The target is a DUF721 domain-containing protein from the Parcubacteria group.

Target sequence: MDGIGKYLKRFKTLSNPQKTVAEELNAVLKEKGIPEVKLSFRDGVVYLKTHSVIKSEILLNQENILLSLNSRLEKRDIRVTRIV

Starting binder, a nanobody numbered sequentially along its chain: QVQLQESGGGLVQAGGSLRLSCAASGSISSFNRVGWYRQAPGKQRELVAHSWLGGITTYADSVKGRFTISRDNAKNTVYLQMNSLKPEDTAVYYCNARKIVSSNTAVDYWGQGTQVTVSS

The predicted pose of the binder on its target:
């Protein structure tokens, strides 16, 4: 039951989730007209490294951004629970 | 409460230039974002340019290198300099200003729009 599924999850975690999250988040932000940001990703949380005005815009729209982001990440076994 | 009024639209030949102005009835110096959007007949309104507090600007790919957003906070005015105009730039152009008033709430102000028509 868990042989191939376990292997696939381990393979996905080795695919550099920080780079993947950054790429997908910035794709979502571009669709909304928000400048590209730097970030770190740890324990399901995105930590934004950007100008405070851009951070405020992202946080204002966090629910919608998370929905779009997690839809893009669904098949990669990555889930973002919060952006800070 | 802020009201926005666009001006400077009109008919121009392809390759020409126009400068749009958006006069605000009050101070916009603390607004998080000001910008320009446009809507052609039968299409959805689309972003043209944003000017973010702190001097960051963003542009739609279709206008990069041709359009420049700026603002004069002393005059409470936002500008869009439009160079090398193309027929596909034909649209009603709307000014927008956004102020974030709390972590979960923003106020958006919109102008009534100004028509830009680019003839070939």
């Amino acid at each position: 039951m868990d042989g191939i599924g376990k292997y696939l999850k381990r393979f996905k975690t080795l695919s550099n989730p920080q780079k993947t999250v950054a790429e997908e988040l910035n794709a979502v932000l571009k669709e909304k007209g928000i400048p590209e940001v730097k970030l770190s990703f740890r324990d399901g949380v995105v930590y934004l490294k950007t100008h405070s005005v851009i951070k405020s815009e992202i946080l204002l729209n966090q629910e919608n951004i998370l929905l779009s982001l997690n839809s893009r990440l669904e098949k990669r076994d990555i889930r973002v629970t919060r952006i800070v | 409460q802020v009201q926005l009024q666009e001006s400077g639209g009109g008919l121009v030949q392809a390759g020409g230039s126009l400068r749009l102005s958006c006069a605000a009835s009050g101070s916009i110096s603390s607004f998080n974002r000001v910008g320009w959007y446009r809507q052609a007949p039968g299409k959805q309104r689309e972003l043209v340019a944003h000017s973010w507090l702190g001097g960051i600007t963003t542009y739609a790919d279709s206008v990069k290198g041709r359009f420049t957003i700026s603002r004069d906070n002393a005059k409470n005015t936002v500008y869009l300099q439009m160079n090398s105009l193309k027929p596909e730039d034909t649209a009603v152009y709307y000014c927008n200003a956004r102020k974030i008033v709390s972590s979960n709430t923003a106020v958006d102000y919109w102008g009534q729009g100004t028509q830009v028509t680019v003839s070939s």

All structures and effects on binding here are computed predictions, not measurements.

## Round 1

Is R98→Y/S103→P bad news for predicted binding?

Result: Yes, very bad news, so the starting design remains the template. In CDR3, R98 forms a salt bridge with the target's helical E57, whereas tyrosine offers a hydrogen bond and packing but no charge. Binder N32 and A106 also lose their packing, and proline may constrain the loop, so the blame cannot be assigned.

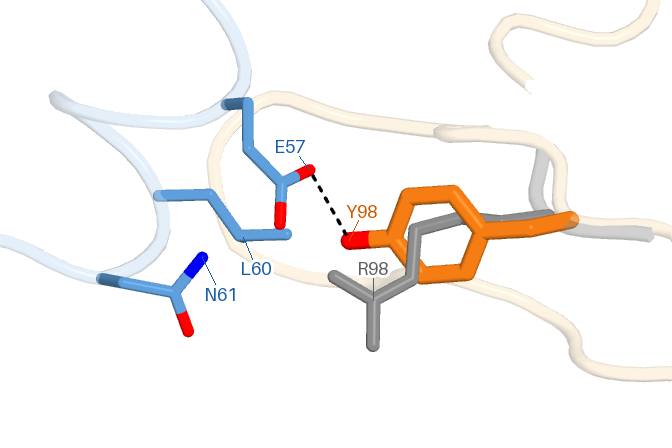
R98→Y near target E57, L60 and N61, with the old side chain gray, the new one orange and target residues blue. Throughout, dashed lines are the polar contacts of just the one model drawn; the text counts only contacts that most of the models share.

## Round 2

Does R98→N/S103→V lose or gain predicted affinity relative to the template?

Result: It loses affinity. Short, neutral asparagine only grazes target E57, and V103, like serine, hardly reaches target L60. Binder N32 gains a hydrogen bond to E57, apparently too little to offset the missing salt bridge and reduced CDR3 packing.

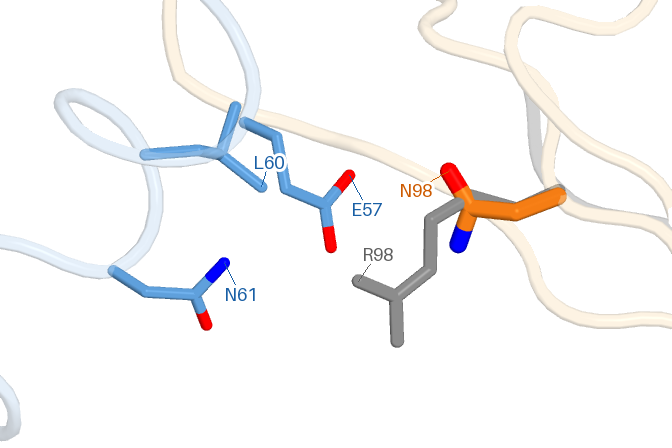
R98→N near target E57, L60 and N61.

## Round 3

Is R98→K/I100→L likely to gain or lose affinity?

Result: It is likely to lose affinity. Lysine preserves the salt bridge to target E57, so keeping the charge is not enough here. In CDR3, I100 packs against target S56 and L60, while leucine retains only L60. Either replacement could be responsible.

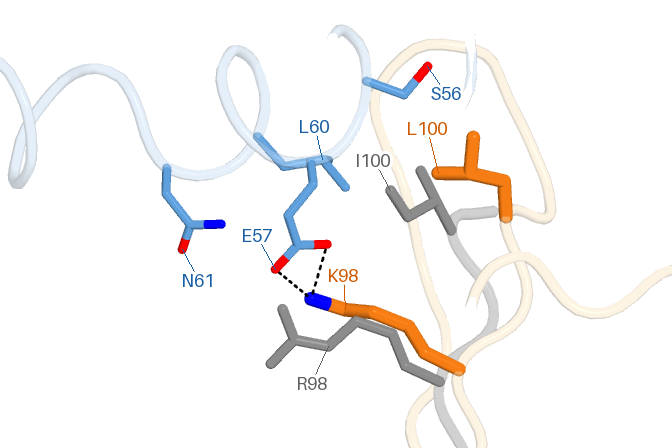
R98→K/I100→L near target S56, E57, L60 and N61.

## Round 4

Is the interaction likely to be reinforced by N104→L?

Result: No, it is likely left as is, and the template stays. Both side chains at this CDR3 position merely brush target L60. Binder A106 loses its packing on L60 without evident cost.

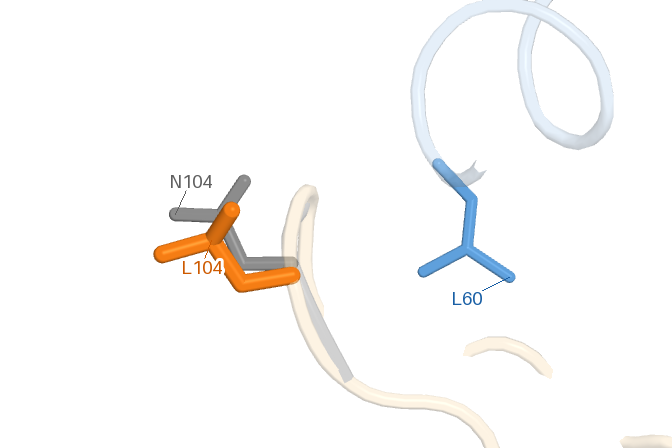
N104→L near target L60.

## Round 5

Is R98→T/A106→W predicted to improve affinity?

Result: No, it sharply reduces it. The model cannot place this variant reliably, so its contacts are unknown. Threonine cannot reproduce the salt bridge to target E57, and tryptophan may crowd the spot where CDR3's small A106 meets target L60.

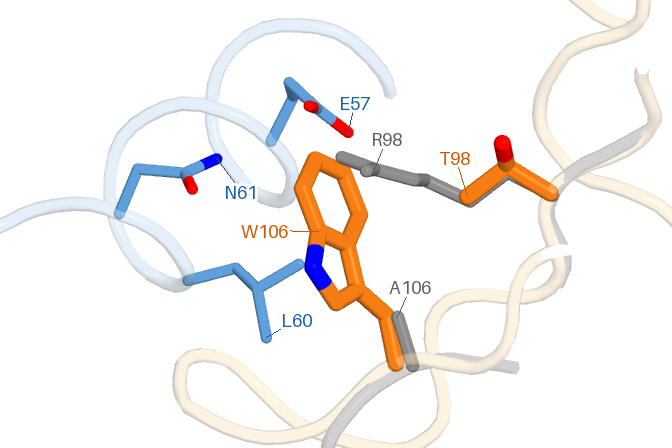
R98→T/A106→W laid onto the template's pose, near target E57, L60 and N61.

## Round 6

Is T58→W bad news for modelled binding?

Result: No, it is good news, and this variant becomes the template. In CDR2, threonine hydrogen-bonds to the backbone of target G33 and packs on P35. Tryptophan instead lies against target K30 and G33, while binder W52 gains contact with target V53. A broad ring probably covers this helix-to-loop junction well enough to outweigh the lost hydrogen bond.

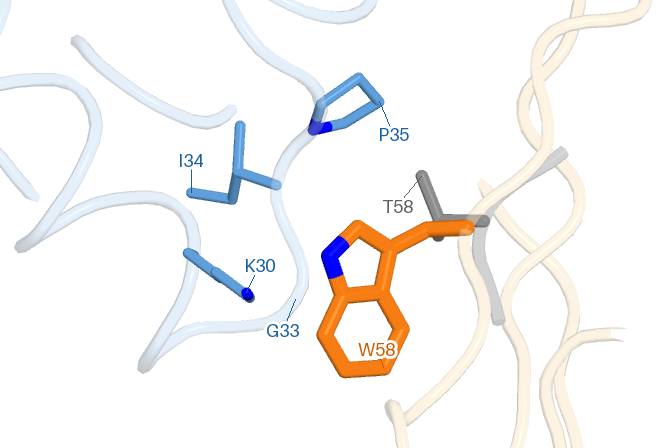
T58→W near target K30, G33, I34 and P35.

## Round 7

Does A106→G lose or gain computed affinity?

Result: Neither, so the template stays. A106 now only skims target L60, as does glycine, suggesting that the methyl group contributes little. Binder N32 and W52 each shed a contact without an evident penalty.

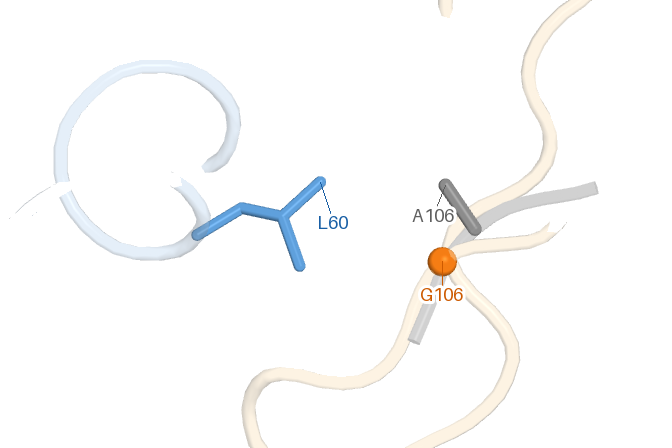
A106→G near target L60.

## Round 8

Is V34→M/I100→H likely to gain or lose affinity?

Result: It is likely to gain affinity, and both replacements enter the template. Histidine keeps isoleucine's packing on target S56 and L60, adds E57, and hydrogen-bonds to S56 and E57. Its polar ring seems suited to this partly polar helix face. Binder position 34, in CDR1, makes no lasting target contact before or after, but an indirect contribution remains possible.

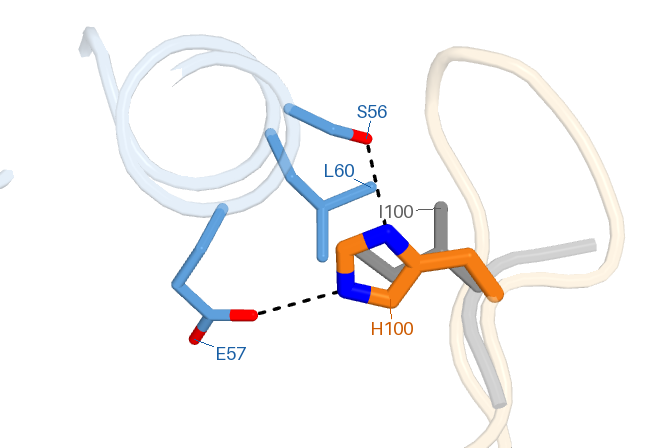
I100→H near target S56, E57 and L60.

## Round 9

Is the interaction likely to be reinforced by I56→Y/S102→F?

Result: No, it is likely undermined badly. In CDR2, tyrosine touches the same target residues as isoleucine: P35, H51 and I54. In CDR3, F102 loses serine's faint contact with target L60. Binder W52 leaves target V53, and binder K64 approaches the like-charged target K30, so the added bulk may shift the fit unfavorably.

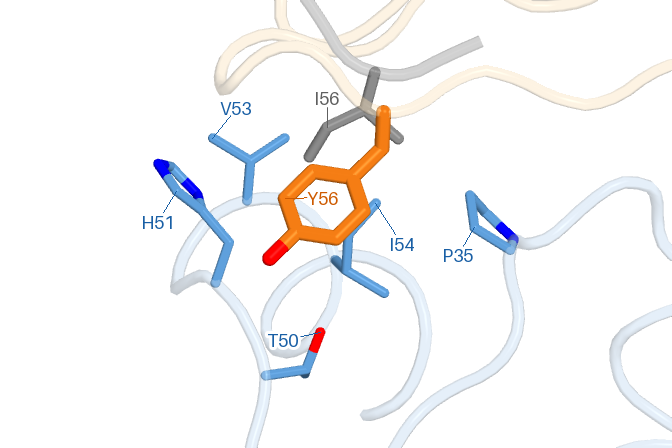
I56→Y near target P35, T50, H51, V53 and I54.

## Round 10

Is N104→P predicted to improve affinity?

Result: No, it reduces it. Both residues scarcely touch target L60, so contacts do not explain the loss. Since leucine is tolerated here, proline's rigid backbone may be what disagrees with CDR3.

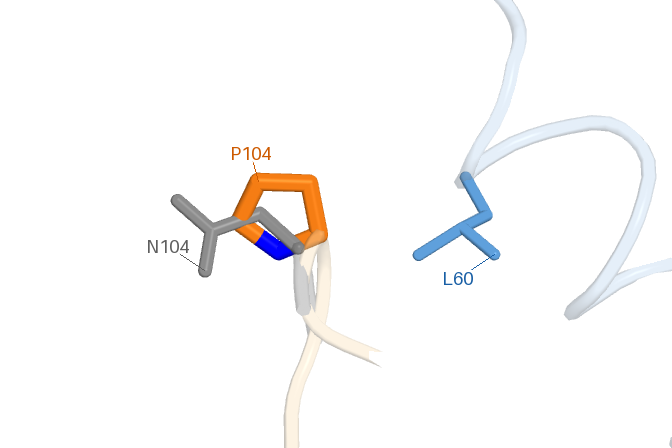
N104→P near target L60.

## Round 11

Is N32→L/T105→S bad news for predicted binding?

Result: Yes, it is bad news. Leucine in CDR1 packs on target V53 just as asparagine does, and CDR3 position 105 stays marginal to target L60. Binder H100 loses its hydrogen bond to target S56, but the cause of the decline is unclear.

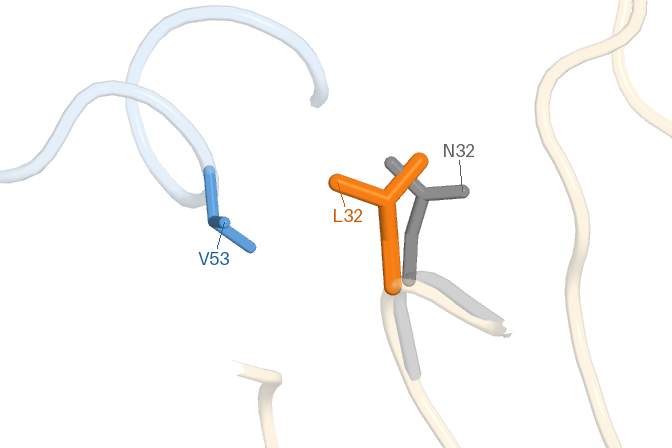
N32→L near target V53.

## Round 12

Does W52→F lose or gain modelled affinity?

Result: It gains affinity and becomes the template. The smaller CDR2 ring gives up target I34 but keeps P35, V53, I54 and E57. Binder W58 now reaches target P35, while binder I56, R98 and H100 each lose some packing. Phenylalanine may let the neighboring rings settle better on this largely hydrophobic patch.

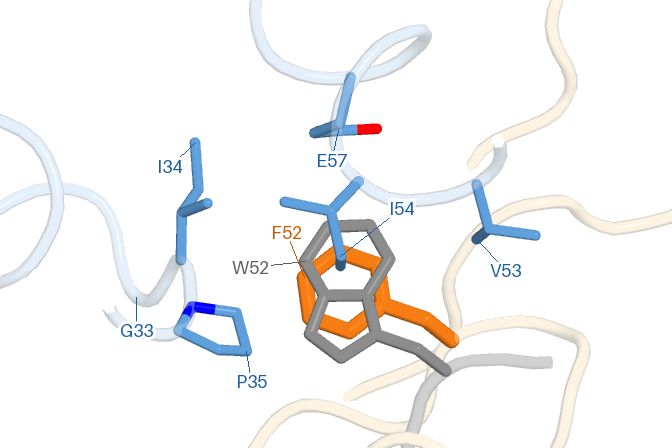
W52→F near target G33, I34, P35, V53, I54 and E57.

## Round 13

Is H50→R/T105→S likely to gain or lose affinity?

Result: Likely neither, and the template stays. In CDR2, H50 packs on target G33 and hydrogen-bonds to its backbone; arginine bonds to the backbones of both K32 and G33. Binder I56 regains packing, but W58 and A106 lose some, so the changes may cancel. S105 remains peripheral.

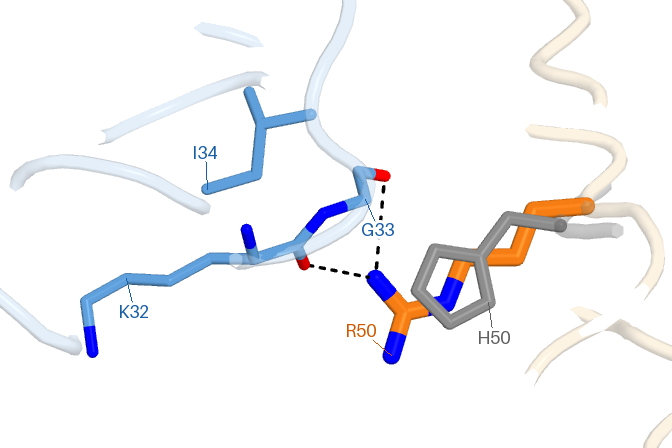
H50→R near target K32, G33 and I34.

## Round 14

Is the interaction likely to be reinforced by N32→A?

Result: No, it is likely left as is, so the template stands. N32 no longer has a stable target contact, and alanine just grazes target V53. Binder I56 gains target P35, while binder L53 loses target V53 and H100 loses its bond to target S56. That hydrogen bond therefore seems dispensable.

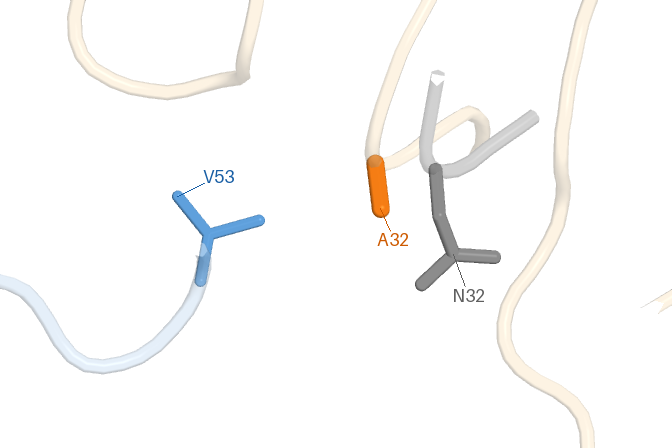
N32→A near target V53.

## Round 15

Is N32→A/K99→R predicted to improve affinity?

Result: No, affinity is about the same, and neither replacement is kept. The contact changes match those of N32→A alone. Neither lysine nor arginine at CDR3 position 99 steadily engages the target, which probably explains why the swap matters little.

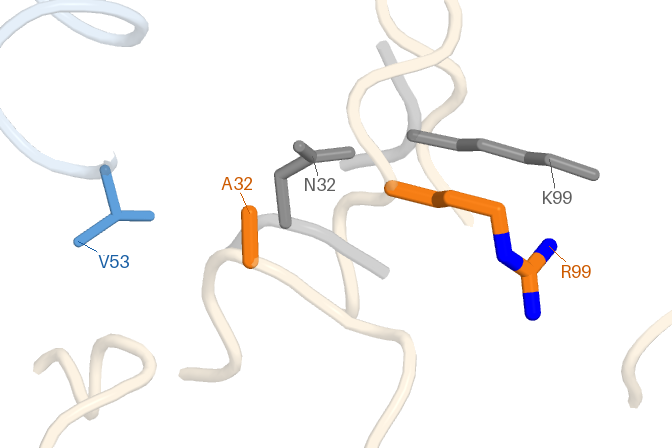
N32→A/K99→R, with target V53 drawn.

## Round 16

Is N104→L bad news for predicted binding on the current template?

Result: No, neither good nor bad, and it is not kept. As in round 4, leucine only brushes target L60, probably burying too little surface to help.

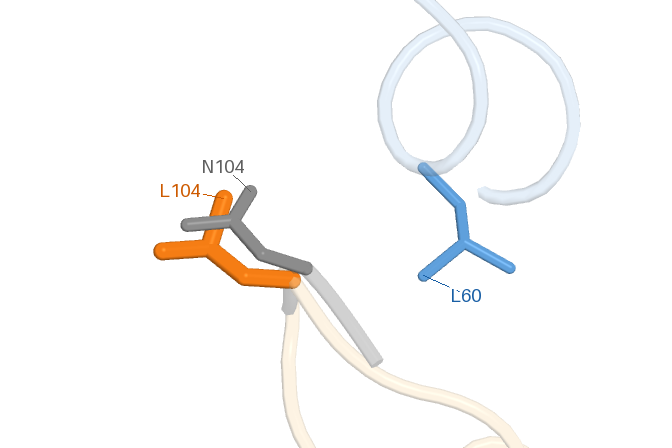
N104→L beside target L60.

## Round 17

Does R33→I lose or gain computed affinity?

Result: It loses affinity. In CDR1, R33 forms a salt bridge with target E57; isoleucine packs there but cannot complement the negative charge. Binder H100 also loses its bond to target S56, but that is tolerated in round 14, making the salt bridge the likelier explanation.

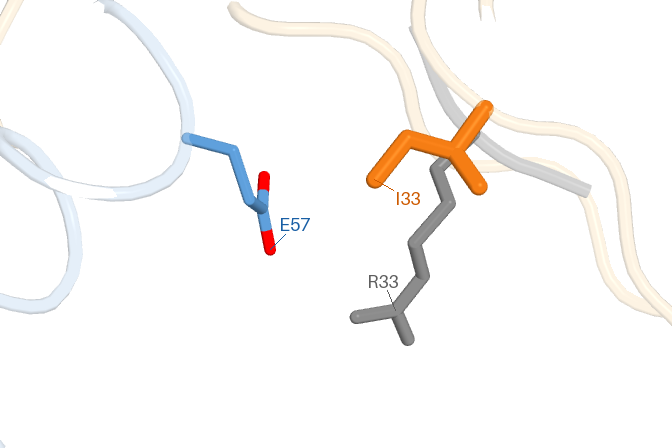
R33→I near target E57.

## Round 18

Is F52→E/I56→L likely to gain or lose affinity?

Result: It is likely to lose a great deal, and no reliable bound arrangement emerges. Glutamate puts a negative charge where phenylalanine meets target P35, V53, I54 and the acidic E57, a plausible mismatch. Leucine may also disturb I56's fit against target H51 and I54.

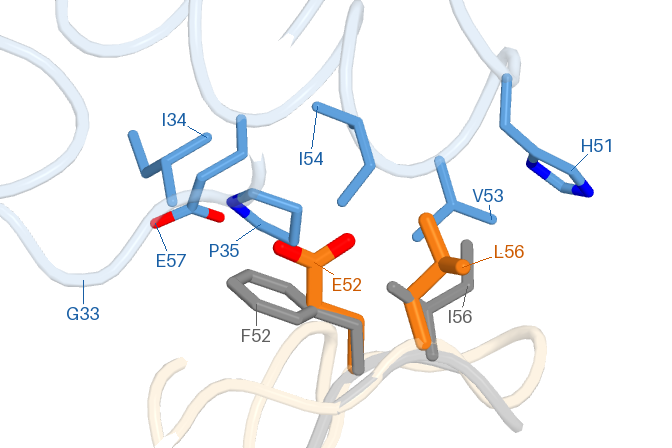
F52→E/I56→L laid onto the template's pose, near target G33, I34, P35, H51, V53, I54 and E57.

## The overall best design

The round 12 template, carrying V34→M/W52→F/T58→W/I100→H, has far better predicted binding than the start, and its interface is modelled with confidence.

Final sequence: QVQLQESGGGLVQAGGSLRLSCAASGSISSFNRMGWYRQAPGKQRELVAHSFLGGITWYADSVKGRFTISRDNAKNTVYLQMNSLKPEDTAVYYCNARKHVSSNTAVDYWGQGTQVTVSS

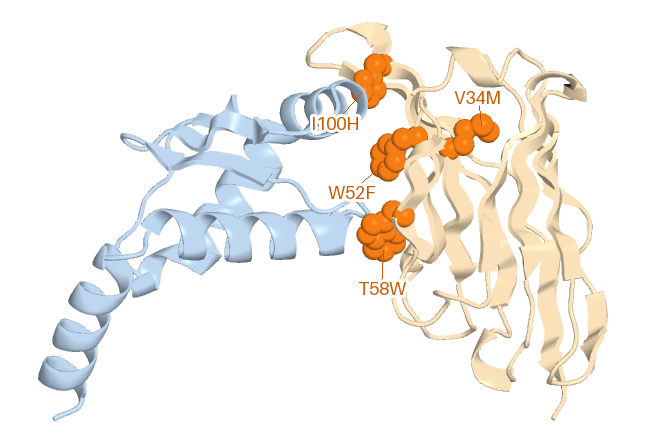
The final complex, with the target pale blue, the binder pale orange and side chains that differ from the start as orange spheres.

## What this target wants

The predictions favor positive charge around target E57, supplied by binder R33 and R98, although R98 is only ever replaced alongside another residue. Beside them, they favor H100, introduced together with M34, whose ring both packs and hydrogen-bonds along the target's S56–L60 helix face.

In CDR2, they favor phenylalanine at 52 against target P35, V53 and I54, and tryptophan at 58 across target K30 and G33–P35. Binder L53 and I56 add hydrophobic packing, H50 hydrogen-bonds to the backbone of target G33, and framework D61 pairs with target K30.

The predictions disfavor losing R33's charge or placing proline at binder position 104. On evidence from paired replacements only, they also caution against replacing R98, an acid at 52, and bulky aromatics at 56, 102 or 106. Alanine at 32, arginine at 99, leucine at 104 and glycine at 106 appear tolerated but bring no predicted gain.